# Editing a nanobody against a Bacillota aspartyl protease

The target was an aspartyl protease from Bacillota, possibly a single domain of it: MKLELVNRLLEVEMTISYKGKTKIIDKLVIDTGAAHTLISSDIVEEIGIYFENGDPLVSAYGIGGEEYSFRKPVDFIKLGTHEIPEMKLDFGNLDDWGINGLIGLDILMNGKFIIDLEKLELVQNH

The starting nanobody, numbered sequentially along its chain, was: QVQLVESGGGLVQAGGTLKLSCAASGSISSFLALAWYRQAPGKQRELVASILNGVSTRYADSVKGRFTISKDNAENTLYLRMNSLKPEDTAVYYCKALEQRDDEFVFYWGQGTQVTVSS

The two are predicted to dock like this:
Amino acid sequence: MKLELVNRLLEVEMTISYKGKTKIIDKLVIDTGAAHTLISSDIVEEIGIYFENGDPLVSAYGIGGEEYSFRKPVDFIKLGTHEIPEMKLDFGNLDDWGINGLIGLDILMNGKFIIDLEKLELVQNH
Amino acid sequence: QVQLVESGGGLVQAGGTLKLSCAASGSISSFLALAWYRQAPGKQRELVASILNGVSTRYADSVKGRFTISKDNAENTLYLRMNSLKPEDTAVYYCKALEQRDDEFVFYWGQGTQVTVSS
Repeated sequence: MKLELVNRLLEVEMTISYKGKTKIIDKLVIDTGAAHTLISSDIVEEIGIYFENGDPLVSAYGIGGEEYSFRKPVDFIKLGTHEIPEMKLDFGNLDDWGINGLIGLDILMNGKFIIDLEKLELVQNH
Repeated sequence: QVQLVESGGGLVQAGGTLKLSCAASGSISSFLALAWYRQAPGKQRELVASILNGVSTRYADSVKGRFTISKDNAENTLYLRMNSLKPEDTAVYYCKALEQRDDEFVFYWGQGTQVTVSS
């Protein structure tokens, strides 16, 4: 699948399904420096993904306010032709950074992806 | 357990320059994202500038061309250089960081530093 180089970042699209509803999410940054995937919570509200009591929550606190991420299993994700059922993803506020998420090693290693910087492609090696 | 501490604010005349610093108690190289926000009296907090993965910068339209975000991994410090300051830039300035720790994302906020621009 093609990678787009935008503002010095490698971006892709990915499909998320939650309780039978699907959405294609763009502006997802390939980030080998992230161990886990983080998705913007605002863009997935339309398919019913939001914080609910009992969801695992991580928060930071300071004079500037409180910010958090939550973890929720989704029906599946699909990146290119690779599908991961029942995947646990983190969701948090990324709206101010101009991206919709970070695709981390949890997805990239699971799919055994190759980042081809010459062709600007994300290739699955099995 | 990262703490962010802003400094370098103060009173400056319009047209002047300030450089804000945000010192981190941990390694700044581990942060996936760093940002500066500001909040003026009676207004909502707004993004001023951000840097993602140390390379991708973004600026609010109101500061584009005047402000520069940067970081120094050796000094564990995020910077905001503010040139051509205007009275409208008067606000408390906050730094924010996003860290990936093991299997979780952690956000950090600083306490803020006051910038006052006199006409």

All structures and outcomes here were computed, and none was confirmed by experiment.

## 1. p.Ser50Asp

Relative to the starting nanobody, p.Ser50Asp was predicted to disfavor complex formation. Ser50, in the binder's CDR2, had only grazed target Asp96 and Trp97, and the variant could not be placed reliably. A carboxylate so near Asp96 may have been repelled.

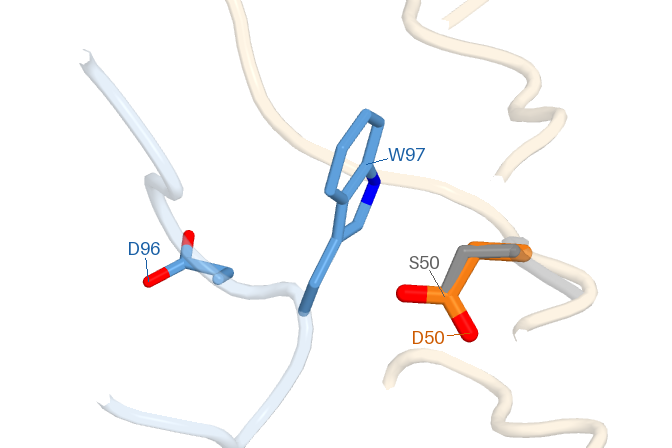
The p.Ser50Asp site by target Asp96 and Trp97, with the old side chain gray, the new one orange and target residues blue. These views use one predicted model apiece and draw its polar contacts as dashes; the text counts only contacts that most of the models share.

## 2. p.Val55Lys + p.Thr57Arg + p.Leu98Met

Predicted affinity after p.Val55Lys + p.Thr57Arg + p.Leu98Met stood far below that of the current lead, still the starting nanobody. In CDR2, Val55 had rested against target Arg8 and the Thr57 backbone had hydrogen-bonded to target Asn7, while CDR3's Leu98 touched target Trp97. No dependable binding geometry emerged. New positive charges near Arg8 were a plausible cause, but the edits were not separated.

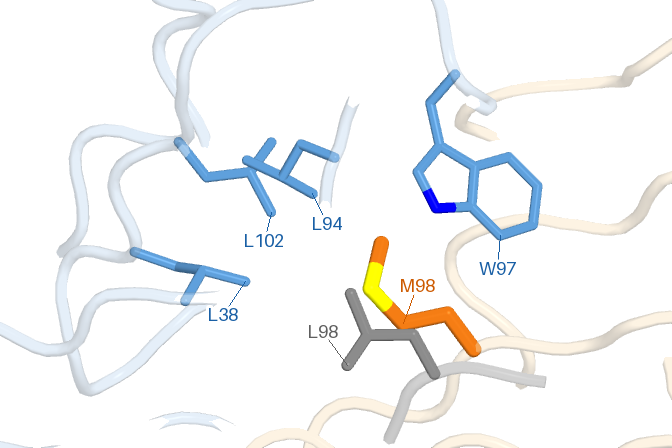
The p.Leu98Met site among target Leu38, Leu94, Trp97 and Leu102.

## 3. p.Ala33Lys

By the prediction, p.Ala33Lys probably impaired binding. The methyl group of CDR1's Ala33 had sat against target Trp97, and with lysine the binder's position became uncertain. A long, charged side chain likely had too little room beside that ring.

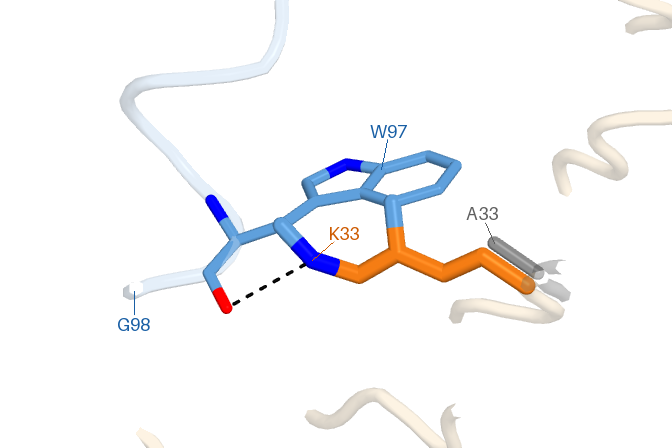
The p.Ala33Lys site beside target Trp97 and Gly98.

## 4. p.Leu52Lys + p.Val55Thr + p.Phe105Tyr

The combination p.Leu52Lys + p.Val55Thr + p.Phe105Tyr yielded a binder expected to grip far less firmly than the current lead. CDR2's Leu52 had covered target Leu9 and Ile99, Val55 had met target Arg8, and CDR3's Phe105 had nestled against target His36, Thr37, Leu38 and Asp90. The variant gave no trustworthy complex. Either a charge on the hydrophobic patch or an extra hydroxyl at 105 could have been responsible.

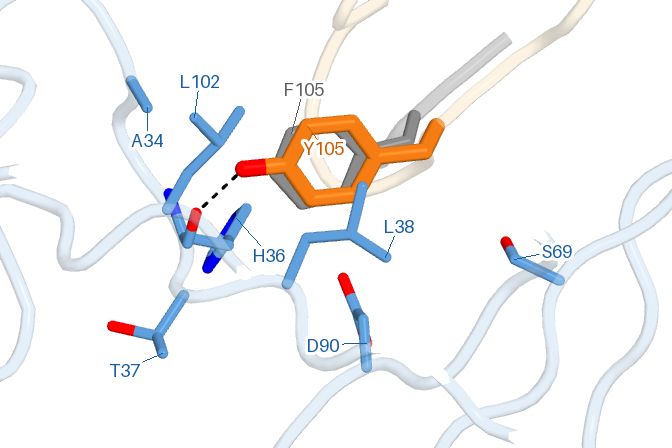
The p.Phe105Tyr site with target His36, Thr37, Leu38 and Asp90.

## 5. p.Gln100Glu

In the p.Gln100Glu variant, the binder's modelled hold on the target was stronger. CDR3's Gln100 had touched target Ala35 and hydrogen-bonded to the His36 backbone. Glutamate lay against target Ala34 and Ala35 and bonded to the backbones of Ala35 and His36, plus the His36 side chain. Carboxylates accept hydrogen bonds well, which probably suited this loop.

Elsewhere, the binder's own Ala35 met target Trp97, while binder Asp103 lost its salt bridge to target Arg71. This design became the current lead.

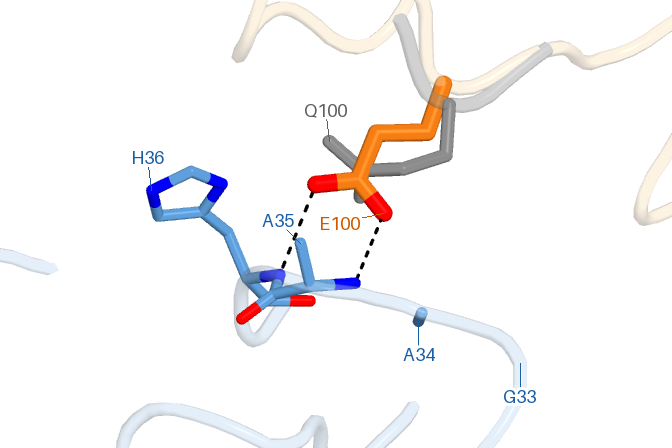
The p.Gln100Glu site along target Gly33, Ala34, Ala35 and His36.

## 6. p.Leu32Lys

Relative to the current lead, p.Leu32Lys seemed to leave predicted complex formation about the same. CDR1's Leu32 had scarcely reached target Asp31, Gly33 and Leu102. Lysine formed a salt bridge with Asp31, bonded to the Gly33 backbone and touched Ala34 and Leu102. However, hydrogen bonds from binder Tyr37 to target Asp96 and from binder Glu100 to the target's His36 side chain disappeared, perhaps cancelling the gain. The edit was dropped.

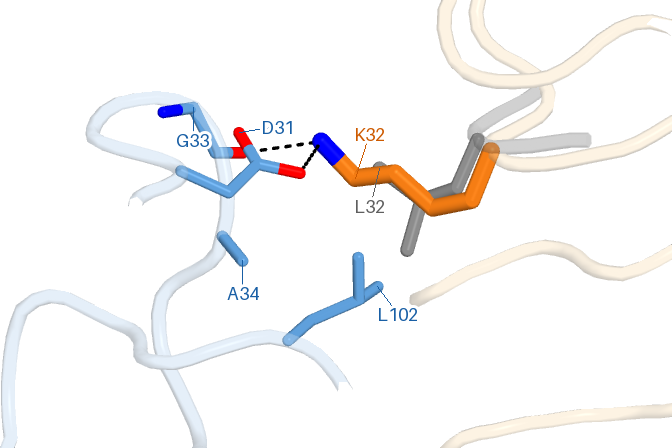
The p.Leu32Lys site near target Asp31, Gly33, Ala34 and Leu102.

## 7. p.Ser56Ala

Computed affinity after p.Ser56Ala stood roughly level with that of the current lead. This CDR2 position kept its packing against target Asn7 and Leu9 but lost its hydrogen bonds to Asn7, while binder Ser50 gained one to the target's Asp96 backbone. The hydroxyl was apparently dispensable or compensated for. The lead was unchanged.

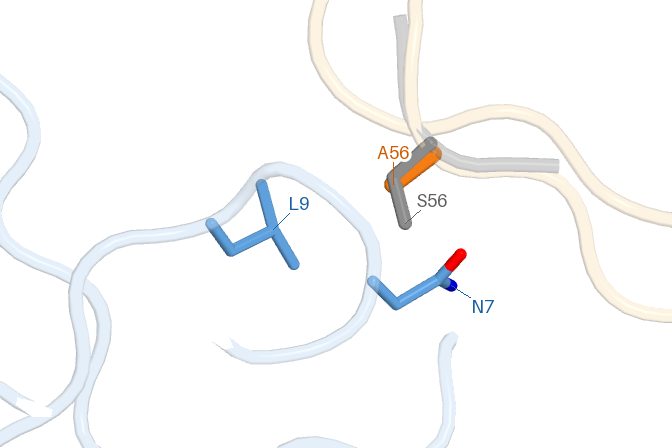
The p.Ser56Ala site next to target Asn7 and Leu9.

## 8. p.Leu52Met

As modelled, p.Leu52Met probably made no real difference to binding. Methionine preserved leucine's contacts with target Leu9 and Ile99 and also reached Trp97. The patch seemed to accept either hydrophobic side chain, and leucine stayed.

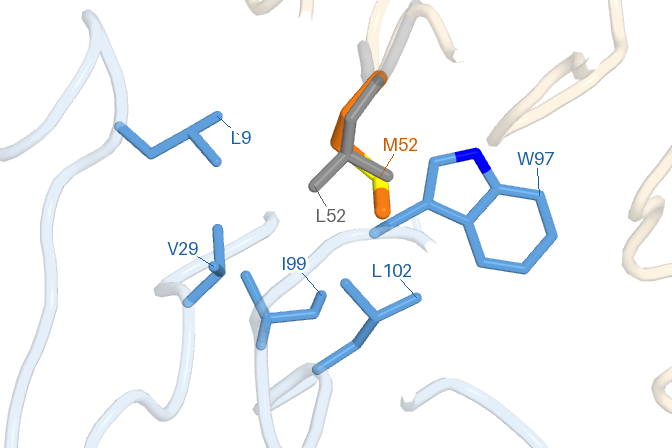
The p.Leu52Met site with target Leu9, Trp97 and Ile99.

## 9. p.Ala33Asn

The edit p.Ala33Asn yielded a binder predicted to grip less firmly than the current lead. Asparagine still touched target Trp97, but binder Ala35 lost its contact with that ring, and binder Leu98 parted from target Leu38. As with lysine, a larger polar group here may have disturbed the surrounding fit.

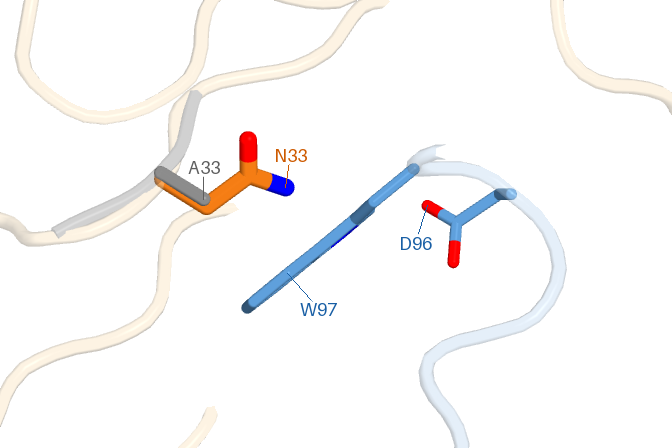
The p.Ala33Asn site beside target Asp96 and Trp97.

## 10. p.Phe105Val

In the p.Phe105Val variant, the binder's predicted hold was far weaker. Phe105 had lain against target His36, Thr37, Leu38 and Asp90, with its backbone bonded to Ser69. With valine, no reliable arrangement was found. This single edit suggested that a short, branched side chain could not cover the surface that the ring had occupied.

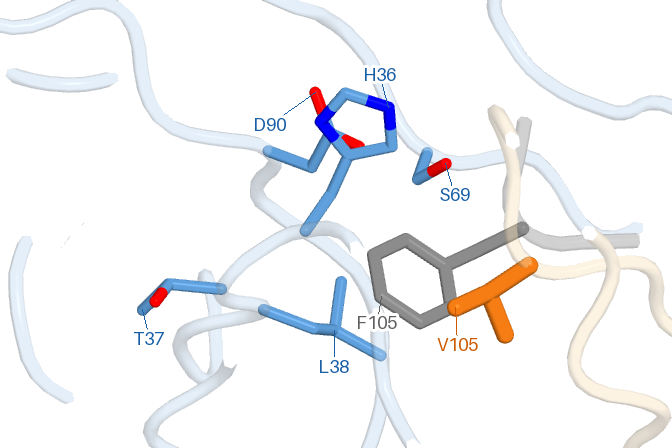
The p.Phe105Val site among target His36, Thr37, Leu38, Ser69 and Asp90.

## 11. p.Phe107His

Relative to the current lead, p.Phe107His was computed to disfavor complex formation. CDR3's Phe107 had pressed against target Glu67 and Trp97. Histidine kept Glu67 and added Ala60 and a backbone-to-backbone bond with Tyr61, but lost Trp97. Binder Glu100 gained packing with target His36, while binder Leu98 left target Leu38. The smaller, more polar ring may have given up more in hydrophobic packing than it gained.

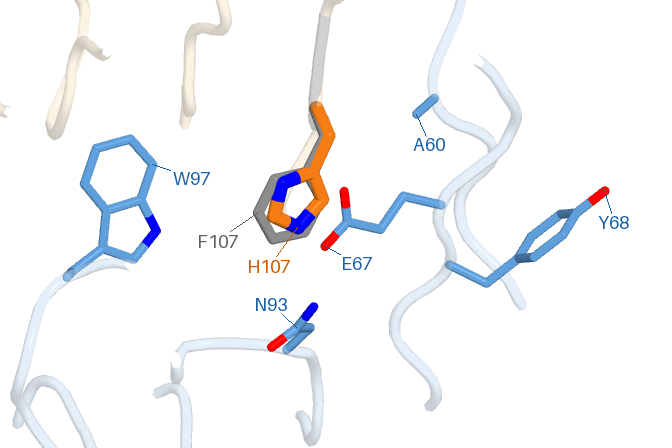
The p.Phe107His site with target Ala60, Glu67, Tyr68, Asn93 and Trp97.

## 12. p.Leu52Arg + p.Lys96Arg + p.Phe105Leu

Expected affinity after p.Leu52Arg + p.Lys96Arg + p.Phe105Leu stood far below that of the current lead. Leu52 had covered target Leu9 and Ile99, CDR3's Lys96 had salt-bridged to target Glu67 and touched Trp97, and Phe105 had occupied the surface around target Leu38. The new complex was too uncertain to read. Charge at 52 and loss of the ring at 105 were both suspects, though neither was isolated.

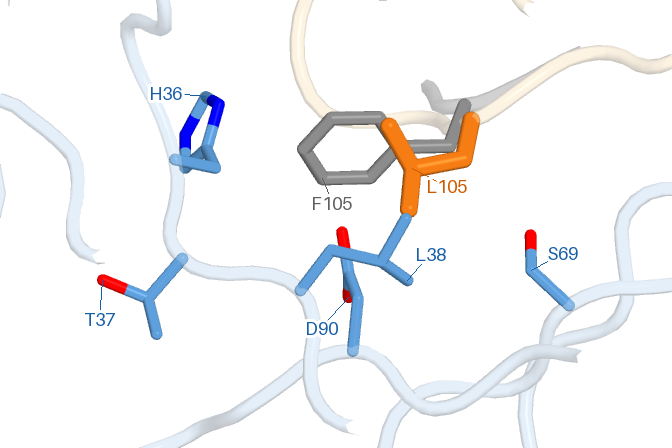
The p.Phe105Leu site, overlaid on the current lead's pose, with target His36, Thr37, Leu38, Ser69 and Asp90.

## 13. p.Phe107Tyr

According to the prediction, p.Phe107Tyr probably improved binding. Tyrosine retained phenylalanine's contacts with target Glu67 and Trp97, added Ala60, Tyr68 and Asn93, and hydrogen-bonded to the Asn93 backbone. It also made the backbone bond with Tyr61, but so had histidine, so a full-sized ring with a hydroxyl was the likelier explanation.

Binder Ser50 also bonded to the target's Asp96 backbone, and binder Leu52 reached Trp97. This design, carrying Glu100 and Tyr107, became the current lead.

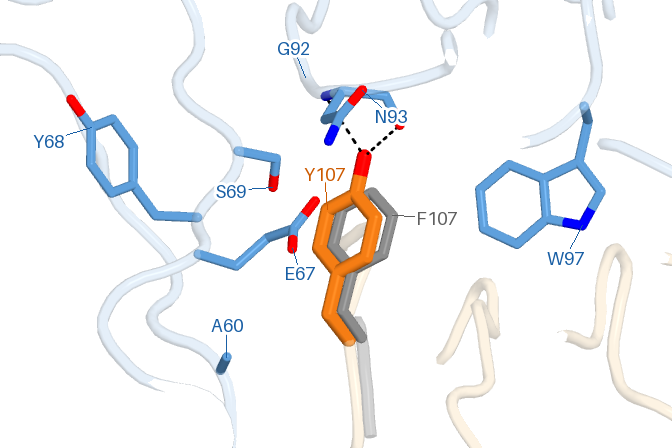
The p.Phe107Tyr site with target Ala60, Glu67, Tyr68, Asn93 and Trp97.

## 14. p.Ala33Gly + p.Ser56Ala + p.Glu104Arg

Together, p.Ala33Gly + p.Ser56Ala + p.Glu104Arg yielded a binder predicted to grip more firmly than the current lead. Glycine left only a glancing contact with target Trp97, and Ala56 again shed the hydrogen bonds to target Asn7. CDR3's Glu104 had touched target Val58; arginine kept that contact, lay against Pro56 and bonded to its backbone, despite approaching the similarly charged target Arg71.

Binder Asp103 regained its Arg71 salt bridge and bonded to target His36, and binder Lys96 met target Asp96. Binder Gln1 lost contact with target Tyr61, as did binder Ala35 and Ser50 with Trp97. Since p.Ser56Ala alone had been neutral earlier, the other two edits were likelier contributors, but neither was tested singly. All three entered the lead.

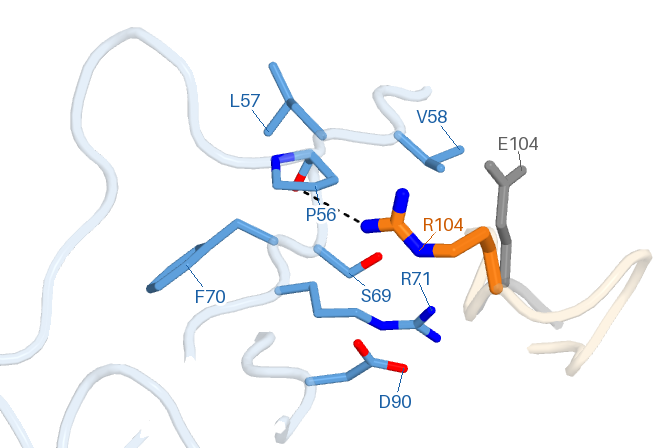
The p.Glu104Arg site near target Pro56, Val58 and Arg71.

## 15. p.Asp103Gly

In the p.Asp103Gly variant, the binder's computed hold was essentially unchanged. This CDR3 position lost its contacts with target His36 and its salt bridge to Arg71, keeping only its backbone bond to Arg71. The contacts did not explain why those losses cost so little. Asp103 was retained.

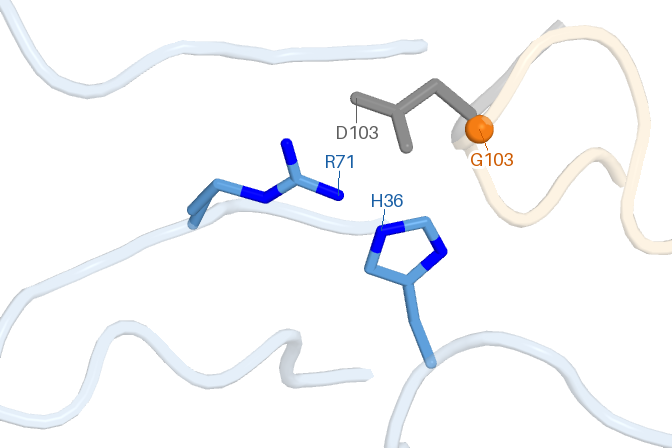
The p.Asp103Gly site with target His36 and Arg71.

## What this target wants from a binder

The best overall was design 14, carrying p.Ala33Gly + p.Ser56Ala + p.Gln100Glu + p.Glu104Arg + p.Phe107Tyr. Its interface was confidently modelled, and its predicted binding was far better than that of the starting nanobody.

Its sequence was: QVQLVESGGGLVQAGGTLKLSCAASGSISSFLGLAWYRQAPGKQRELVASILNGVATRYADSVKGRFTISKDNAENTLYLRMNSLKPEDTAVYYCKALEERDDRFVYYWGQGTQVTVSS

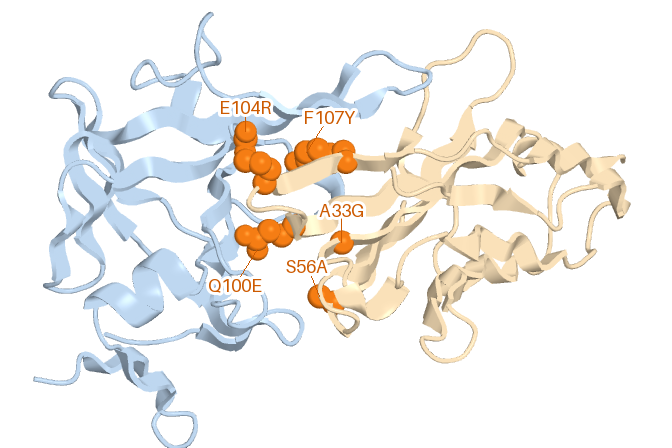
The final complex, with the target pale blue, the binder pale orange and side chains that differ from the start as orange spheres.

The predictions favored an interface carried largely by CDR3: phenylalanine at 105 against target His36, Thr37, Leu38 and Asp90, glutamate at 100 accepting hydrogen bonds from target Ala35 and His36, and tyrosine at 107 reaching target Asn93. They also favored a small residue at binder position 33, beside target Trp97, and accepted leucine or methionine at 52, over target Leu9 and Ile99. Arg104 and Gly33 were supported only in combination, while positions 32, 56 and 103 tolerated the substitutions tried.

The predictions argued against shrinking Phe105, histidine at 107, larger polar residues at 33 and aspartate at 50, near target Asp96. Positive charges at 52, 55 and 57 appeared only in combinations that fared badly, so the case against each was less certain. Extra contacts, even a salt bridge, did not by themselves guarantee better predicted binding.